# Design review: a minibinder against ClpS

The target is the ATP-dependent Clp protease adapter protein ClpS from Planctomycetota. All structures and binding outcomes here are computed; none has been measured.

Target sequence: MASKSNAAVAEPEVATAAEPRQKRRQKPKRQPRYHVILWNDDDHTYSYVIQMMQKLFGHPQEKGFQIAEQVDKQGRAVCLTTTFEHAELKRDQIHAFGPDPGIPRCKGSMSATIEPETDVEN

Starting design: DAAARARRLLERIRAQGYFNLRQLRRAMDLVKEAGDPELRRRFEELMRAVGFPELLPFVRKRLDEQ

In silico complex, binder last:
């Protein structure tokens, strides 16, 4: 027990290992981040994108319009940067949002993917 | 000619009944390039007619950014 450290660990265990308390008992405070990417297509309107951004992400209409512009100009736009599990939910919500009723030939939702934020430690 | 291209695009949009992302952007760019106030009024009226009046404030900002 405490050969000498008697010490140290008086109150509990601890630690261990070059190591630090951080060694295990603490979760990383910062997790890798991921972008939710919305991809362009010709079968959706600005109004659809604005409503989807507001409903799924809480973005105001001006930001939704900017995202729609970016999707058209650049082929894609970042909707949100967040944790992986949250990004998966949002991608799935985009995929479930449904066809644009304003375009008769529209057959379904827009496409979304997830990619890691470029970098965390590089 | 930007005005002629804008008129043709707006007539196509009127016939189909909607703007997709590319068409709305192209219409804004052509109308801004033409600089013709009557063509701009026709574009705004078409935006109302095909059911997207809520977009007009954002479209007007883009047209005014020249």
């Amino acid at each position: 027990m405490a050969s000498k450290s008697n010490a140290a660990v008086a109150e509990p265990e601890v630690a261990t290992a070059a190591e630090p308390r951080q060694k295990r008992r603490q979760k990383p405070k910062r997790q890798p981040r991921y972008h939710v990417i919305l991809w362009n297509d010709d079968d959706h309107t600005y109004s659809y994108v604005i409503q989807m951004m507001q409903k799924l992400f809480g973005h105001p209409q001006e930001k939704g319009f900017q995202i729609a512009e970016q999707v058209d100009k650049q082929g894609r736009a970042v909707c949100l940067t967040t944790t992986f599990e949250h990004a998966e939910l949002k991608r799935d919500q985009i995929h479930a949002f449904g066809p644009d009723p304003g375009i008769p030939r529209c057959k379904g939702s827009m496409s979304a993917t997830i990619e890691p934020e470029t970098d965390v430690e590089n | 000619d930007a005005a002629a291209r804008a008129r043709r695009l707006l007539e196509r949009i009127r016939a189909q009944g909607y703007f997709n992302l590319r068409q709305l952007r192209r219409a804004m760019d052509l109308v801004k390039e033409a600089g013709d106030p009557e063509l701009r009024r026709r574009f705004e009226e078409l935006m109302r007619a095909v059911g997207f009046p809520e977009l007009l404030p954002f479209v007007r900002k883009r047209l005014d950014e020249q």

The 66-residue binder meets ClpS with a loop and two helices. In the loop, Tyr18 rests on target Ile103 and Pro104, and Asn20 hydrogen-bonds to the backbone of target Asp42. Helix 2 sets Leu21 and Leu24 against target Tyr46, while helix 4 brings Phe58 and Arg62 to target Phe65. Each variant is made from the baseline, the best design so far, and compared with it.

## The loop and the start of helix 4

E54F replaces a glutamate that hydrogen-bonds to target Ser47. Predicted binding is about the same, and the baseline stays. Phenylalanine lies against target Ser47 and Ile50, apparently an even trade of polar for nonpolar contact.

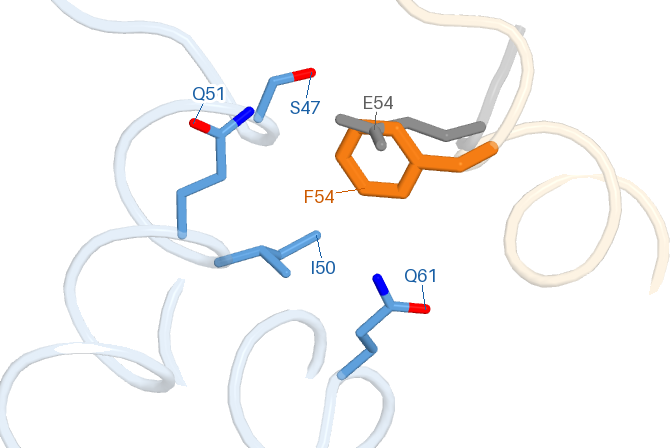
E54F near target Ser47 and Ile50, with the old side chain gray, the new one orange and target residues blue. Dashes in these pictures mark polar contacts in a single prediction; a bond that most other predictions lack is treated as absent in the text.

Y18Q, N20H and L21H change both loop contacts and the leucine, which touches target Thr45 and Tyr46 and shares a backbone hydrogen bond with target His44. The variant comes out far behind in the prediction. It has no reliable pose, and the three effects cannot be separated.

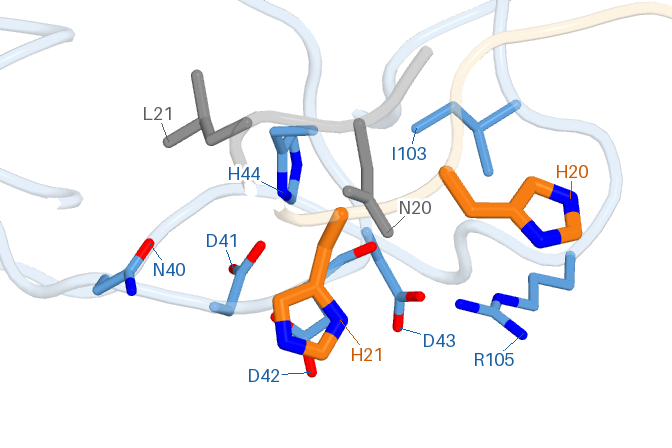
L21H and N20H laid onto the earlier design's pose, near target Asp42 and His44.

Y18R alone replaces the ring resting on target Ile103 and Pro104. It is predicted to impair binding greatly. Its placement is uncertain, but a flexible, charged side chain probably suits this nonpolar patch poorly.

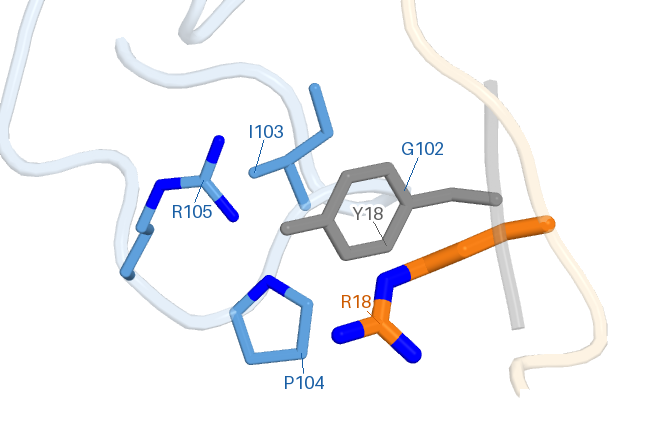
Y18R beside target Ile103, Pro104 and Arg105.

L21M, L55F and K61R alter two leucines touching target Tyr46 and a lysine grazing target Glu62. This variant is predicted to bind much more weakly. Although each replacement preserves chemical class, no dependable pose emerges, hinting that shape matters.

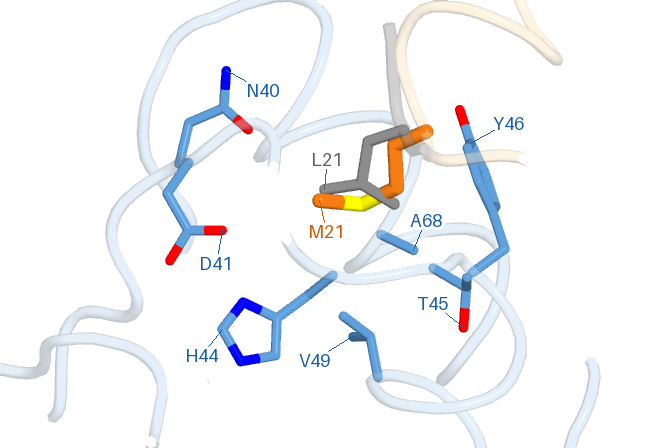
L21M near target His44, Tyr46 and Val49.

L21N, F52Y and E54N change the leucine on target Tyr46, the phenylalanine on target Thr45 and Ser47, and the glutamate bonded to that serine. The prediction puts the combination far behind. There is no trustworthy pose to inspect, though making position 21 polar may contribute.

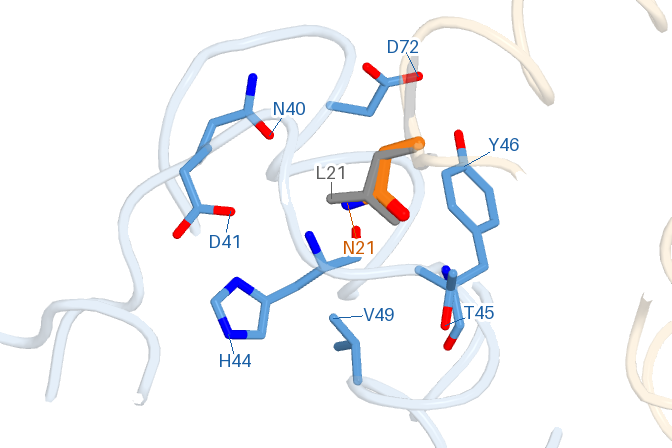
L21N among target His44, Thr45 and Tyr46.

P53E replaces a helix 4 proline with no steady target contact. It is predicted to improve binding and becomes the baseline. Glutamate makes no steady contact either, and binder Phe52 loses its packing against target Ser47, so the contacts do not explain the gain. The effect may lie in the binder's own fold.

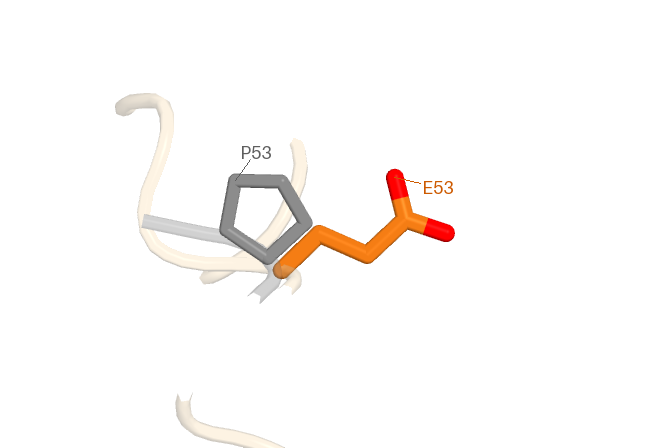
P53E, with no target residue close enough to draw.

## Around target Tyr46

L24M, A49E and F52I replace, respectively, a leucine on target Tyr46, a helix 3 alanine without steady contact and the phenylalanine on target Thr45. The variant is predicted to bind more tightly, and all three are carried forward. Met24 keeps the Tyr46 contact, Glu49 has no steady partner, and Ile52 only brushes target Ser47. Flexible methionine may fit the ring better, but no replacement can be credited alone.

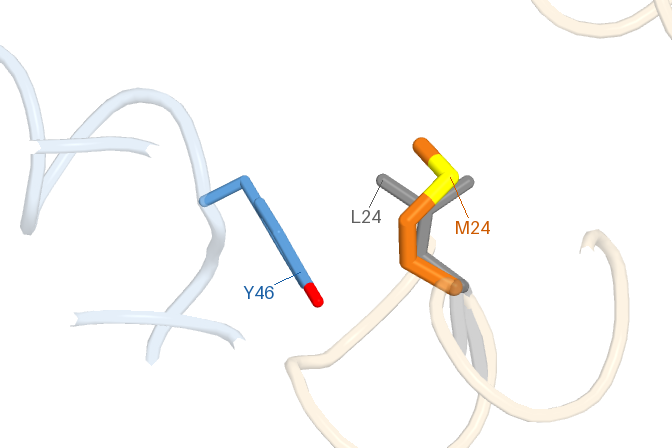
L24M against target Tyr46.

N20Q, L21Q and L55P change the asparagine bonded to target Asp42, the leucine now also reaching target Val49 and Val71, and a leucine skimming target Tyr46, Ser47 and Ile50. Together they are predicted to impair binding severely. Gln20 loses its hydrogen bond; Gln21 bonds to the backbone of target Asp41 and His44 but leaves both valines. Pro55 gains packing, yet the new contacts apparently cannot repay the losses.

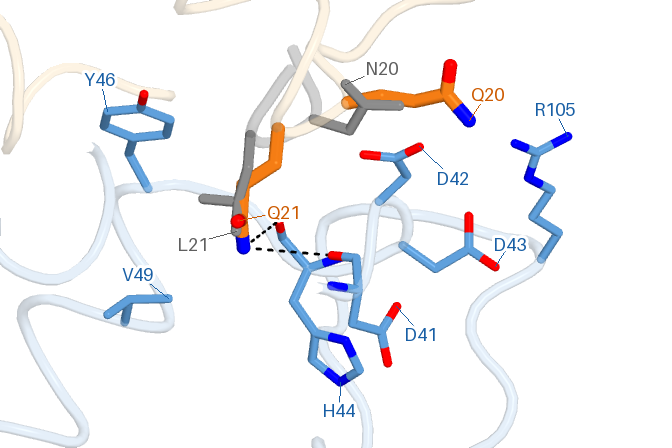
L21Q and N20Q near target Asp41, Asp42 and His44.

R25N, M28L and V59Y replace an arginine salt-bridged to target Asp72 and two residues touching target Phe65. Much weaker binding is predicted. Asn25 hydrogen-bonds to target Tyr46, Glu69 and Asp72, and Tyr59 stays on Phe65, but Leu28 loses steady contact. Leucine's shorter reach or tyrosine's bulk could be responsible.

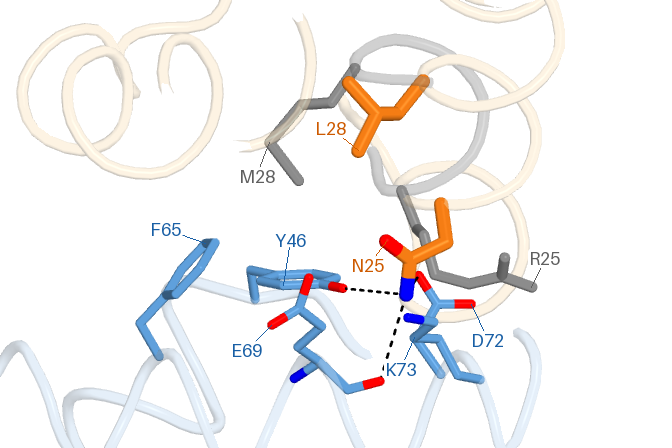
R25N and M28L with target Tyr46, Phe65 and Asp72.

L21M, this time alone, replaces the leucine lying among target Thr45, Tyr46, Val49 and Val71. It comes out behind in the prediction. Methionine keeps the backbone bond and reaches target Ala68 and Met110, but leaves Val71. The site seems to prefer leucine's compact, branched shape to a longer chain.

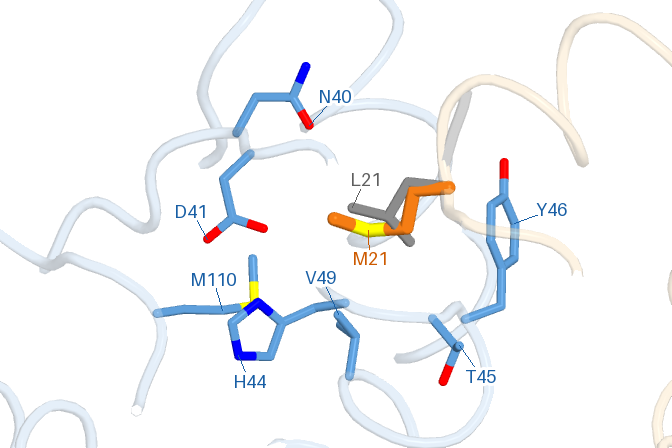
L21M among target Tyr46, Val49 and Met110.

## The aromatic contacts and the charged edge

Y18F removes the hydroxyl from the ring on target Ile103 and Pro104. The prediction hardly moves, so tyrosine stays. Both contacts persist, suggesting that the ring does the work.

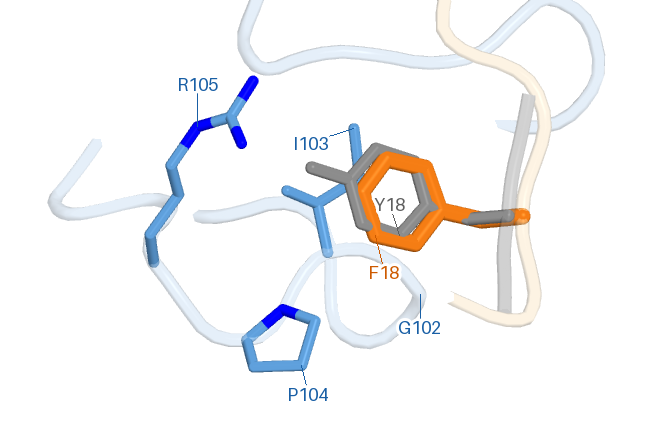
Y18F against target Ile103 and Pro104.

D1S, R25D and R26Q reverse the charge paired with target Asp72 and change two residues lacking steady contacts. The variant comes out ahead in the prediction and becomes the baseline. Asp25 hydrogen-bonds to target Tyr46, and binder Asp29 gains a salt bridge with target Lys73. These gains may outweigh placing Asp25 near the like-charged Asp72, although no replacement is isolated.

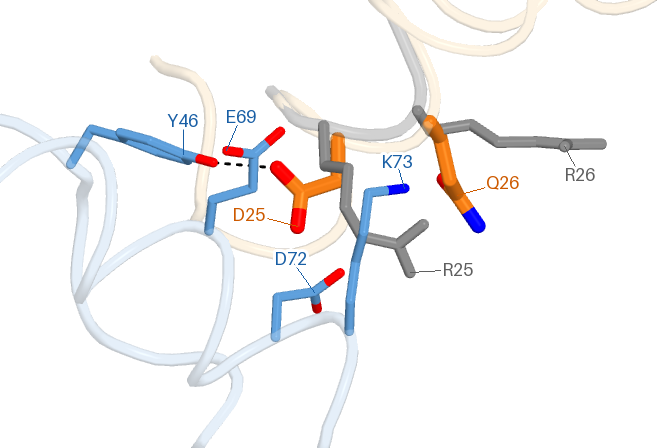
R25D and R26Q near target Tyr46, Asp72 and Lys73.

F58Y adds a hydroxyl to the ring touching target Gln61, Glu62 and Phe65. Predicted binding is essentially unchanged, and the replacement is not kept. Tyrosine touches the same residues, so its hydroxyl seems merely tolerated.

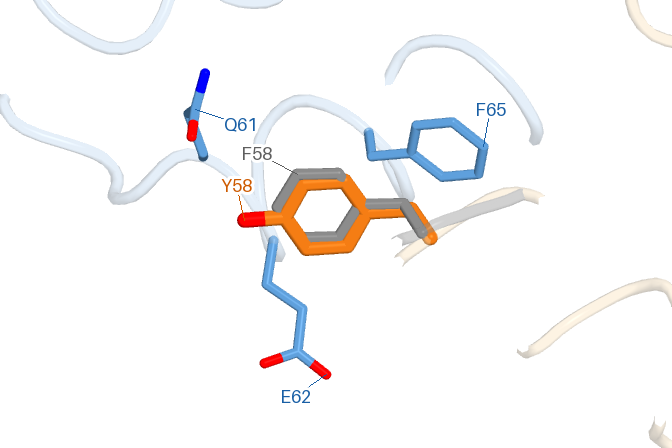
F58Y beside target Gln61, Glu62 and Phe65.

L21R, D25E and F58L change the leucine on target Val49 and Val71, the aspartate bonded to target Tyr46 and the ring on target Phe65. The variant is predicted to bind far more weakly. Arg21 and Glu25 form salt bridges with target Asp41 and Lys73, respectively, and Leu58 keeps its neighbors. However, the valine contacts disappear, binder Asn20 leaves target Asp42, and binder Lys61 loses its salt bridge to target Glu62. The new charge pairs probably cannot offset this disruption.

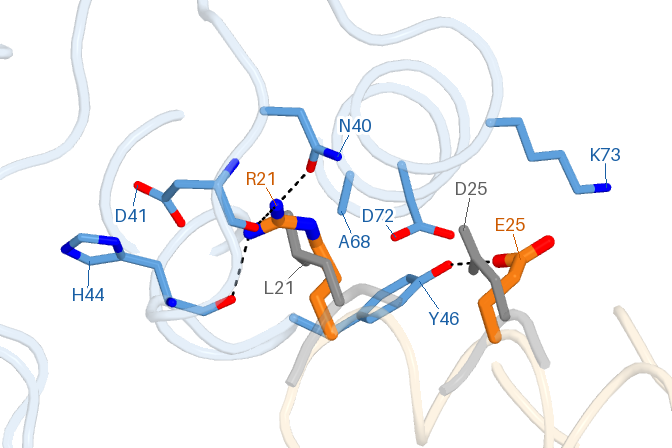
L21R and D25E with target Asp41, Tyr46 and Lys73.

R22Q replaces an arginine salt-bridged to target Asp42. It comes out about level in the prediction, leaving the baseline in place. The bridge goes while the backbone hydrogen bond to target Asp72 remains, so this charge pair appears dispensable.

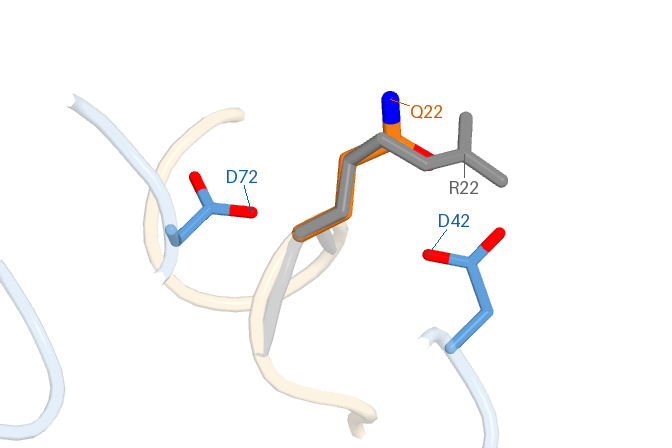
R22Q near target Asp42 and Asp72.

## Where helices 2 and 4 meet the target

M24R, D29Y and F58S replace the partners of target Tyr46, Lys73 and Phe65, respectively. They are predicted to impair binding sharply. The pose is unresolved; losing two hydrophobic side chains and a salt bridge at once is a plausible cause.

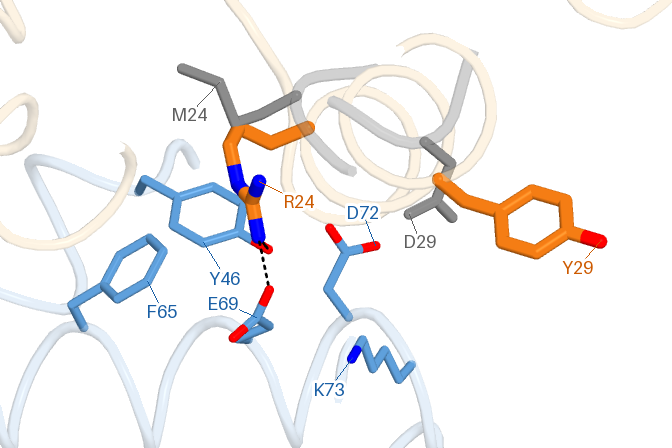
M24R and D29Y near target Tyr46, Phe65 and Lys73.

M28Q, D29E and F58Y alter two residues on target Phe65 and the aspartate paired with target Lys73. This variant is predicted to bind more weakly. Tyr58 gains a hydrogen bond to target Gln61, but Gln28 and Glu29 lose steady contact, and binder Asp25 leaves target Tyr46. Since F58Y alone is neutral, the other two replacements are likelier causes.

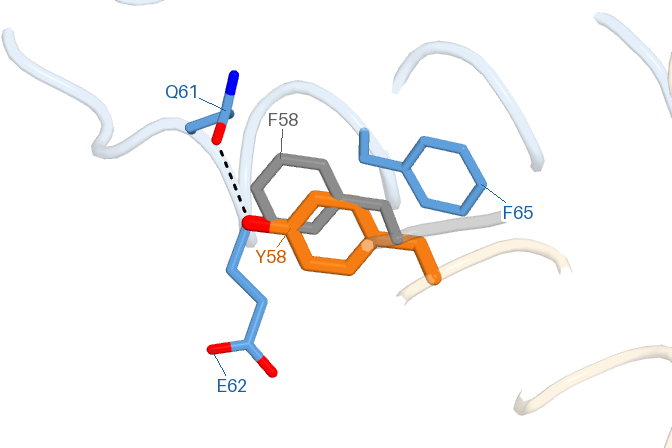
F58Y with target Gln61, Glu62 and Phe65.

## The whole interface

The best design carries D1S, L24M, R25D, R26Q, A49E, F52I and P53E. It is predicted to bind much more tightly than the start, with a confidently modelled interface.

Final design: SAAARARRLLERIRAQGYFNLRQMDQAMDLVKEAGDPELRRRFEELMREVGIEELLPFVRKRLDEQ

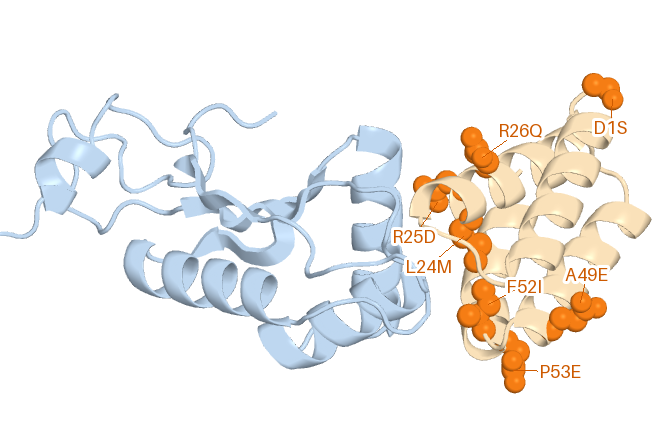
The final complex, with the target pale blue, the binder pale orange and side chains that differ from the start as orange spheres.

The predictions favor an aromatic ring at binder position 18 for target Ile103 and Pro104, and leucine at 21 beside target Tyr46, Val49 and Val71. Single replacements support both, and show that phenylalanine or tyrosine serves at 58.

Less directly, combined replacements favor binder Asn20 for the backbone of target Asp42, and methionines at 24 and 28 for target Tyr46 and Phe65. They also favor aspartates at 25 and 29, bonding to target Tyr46 and Lys73. Binder Lys61 and Arg62 pair with target Glu62 and Glu69, though neither is tested alone. Away from the contacts, glutamate is preferred to proline at 53.

The predictions argue against arginine at 18, longer or polar side chains at 21, and giving up hydrophobic packing for extra hydrogen bonds or salt bridges.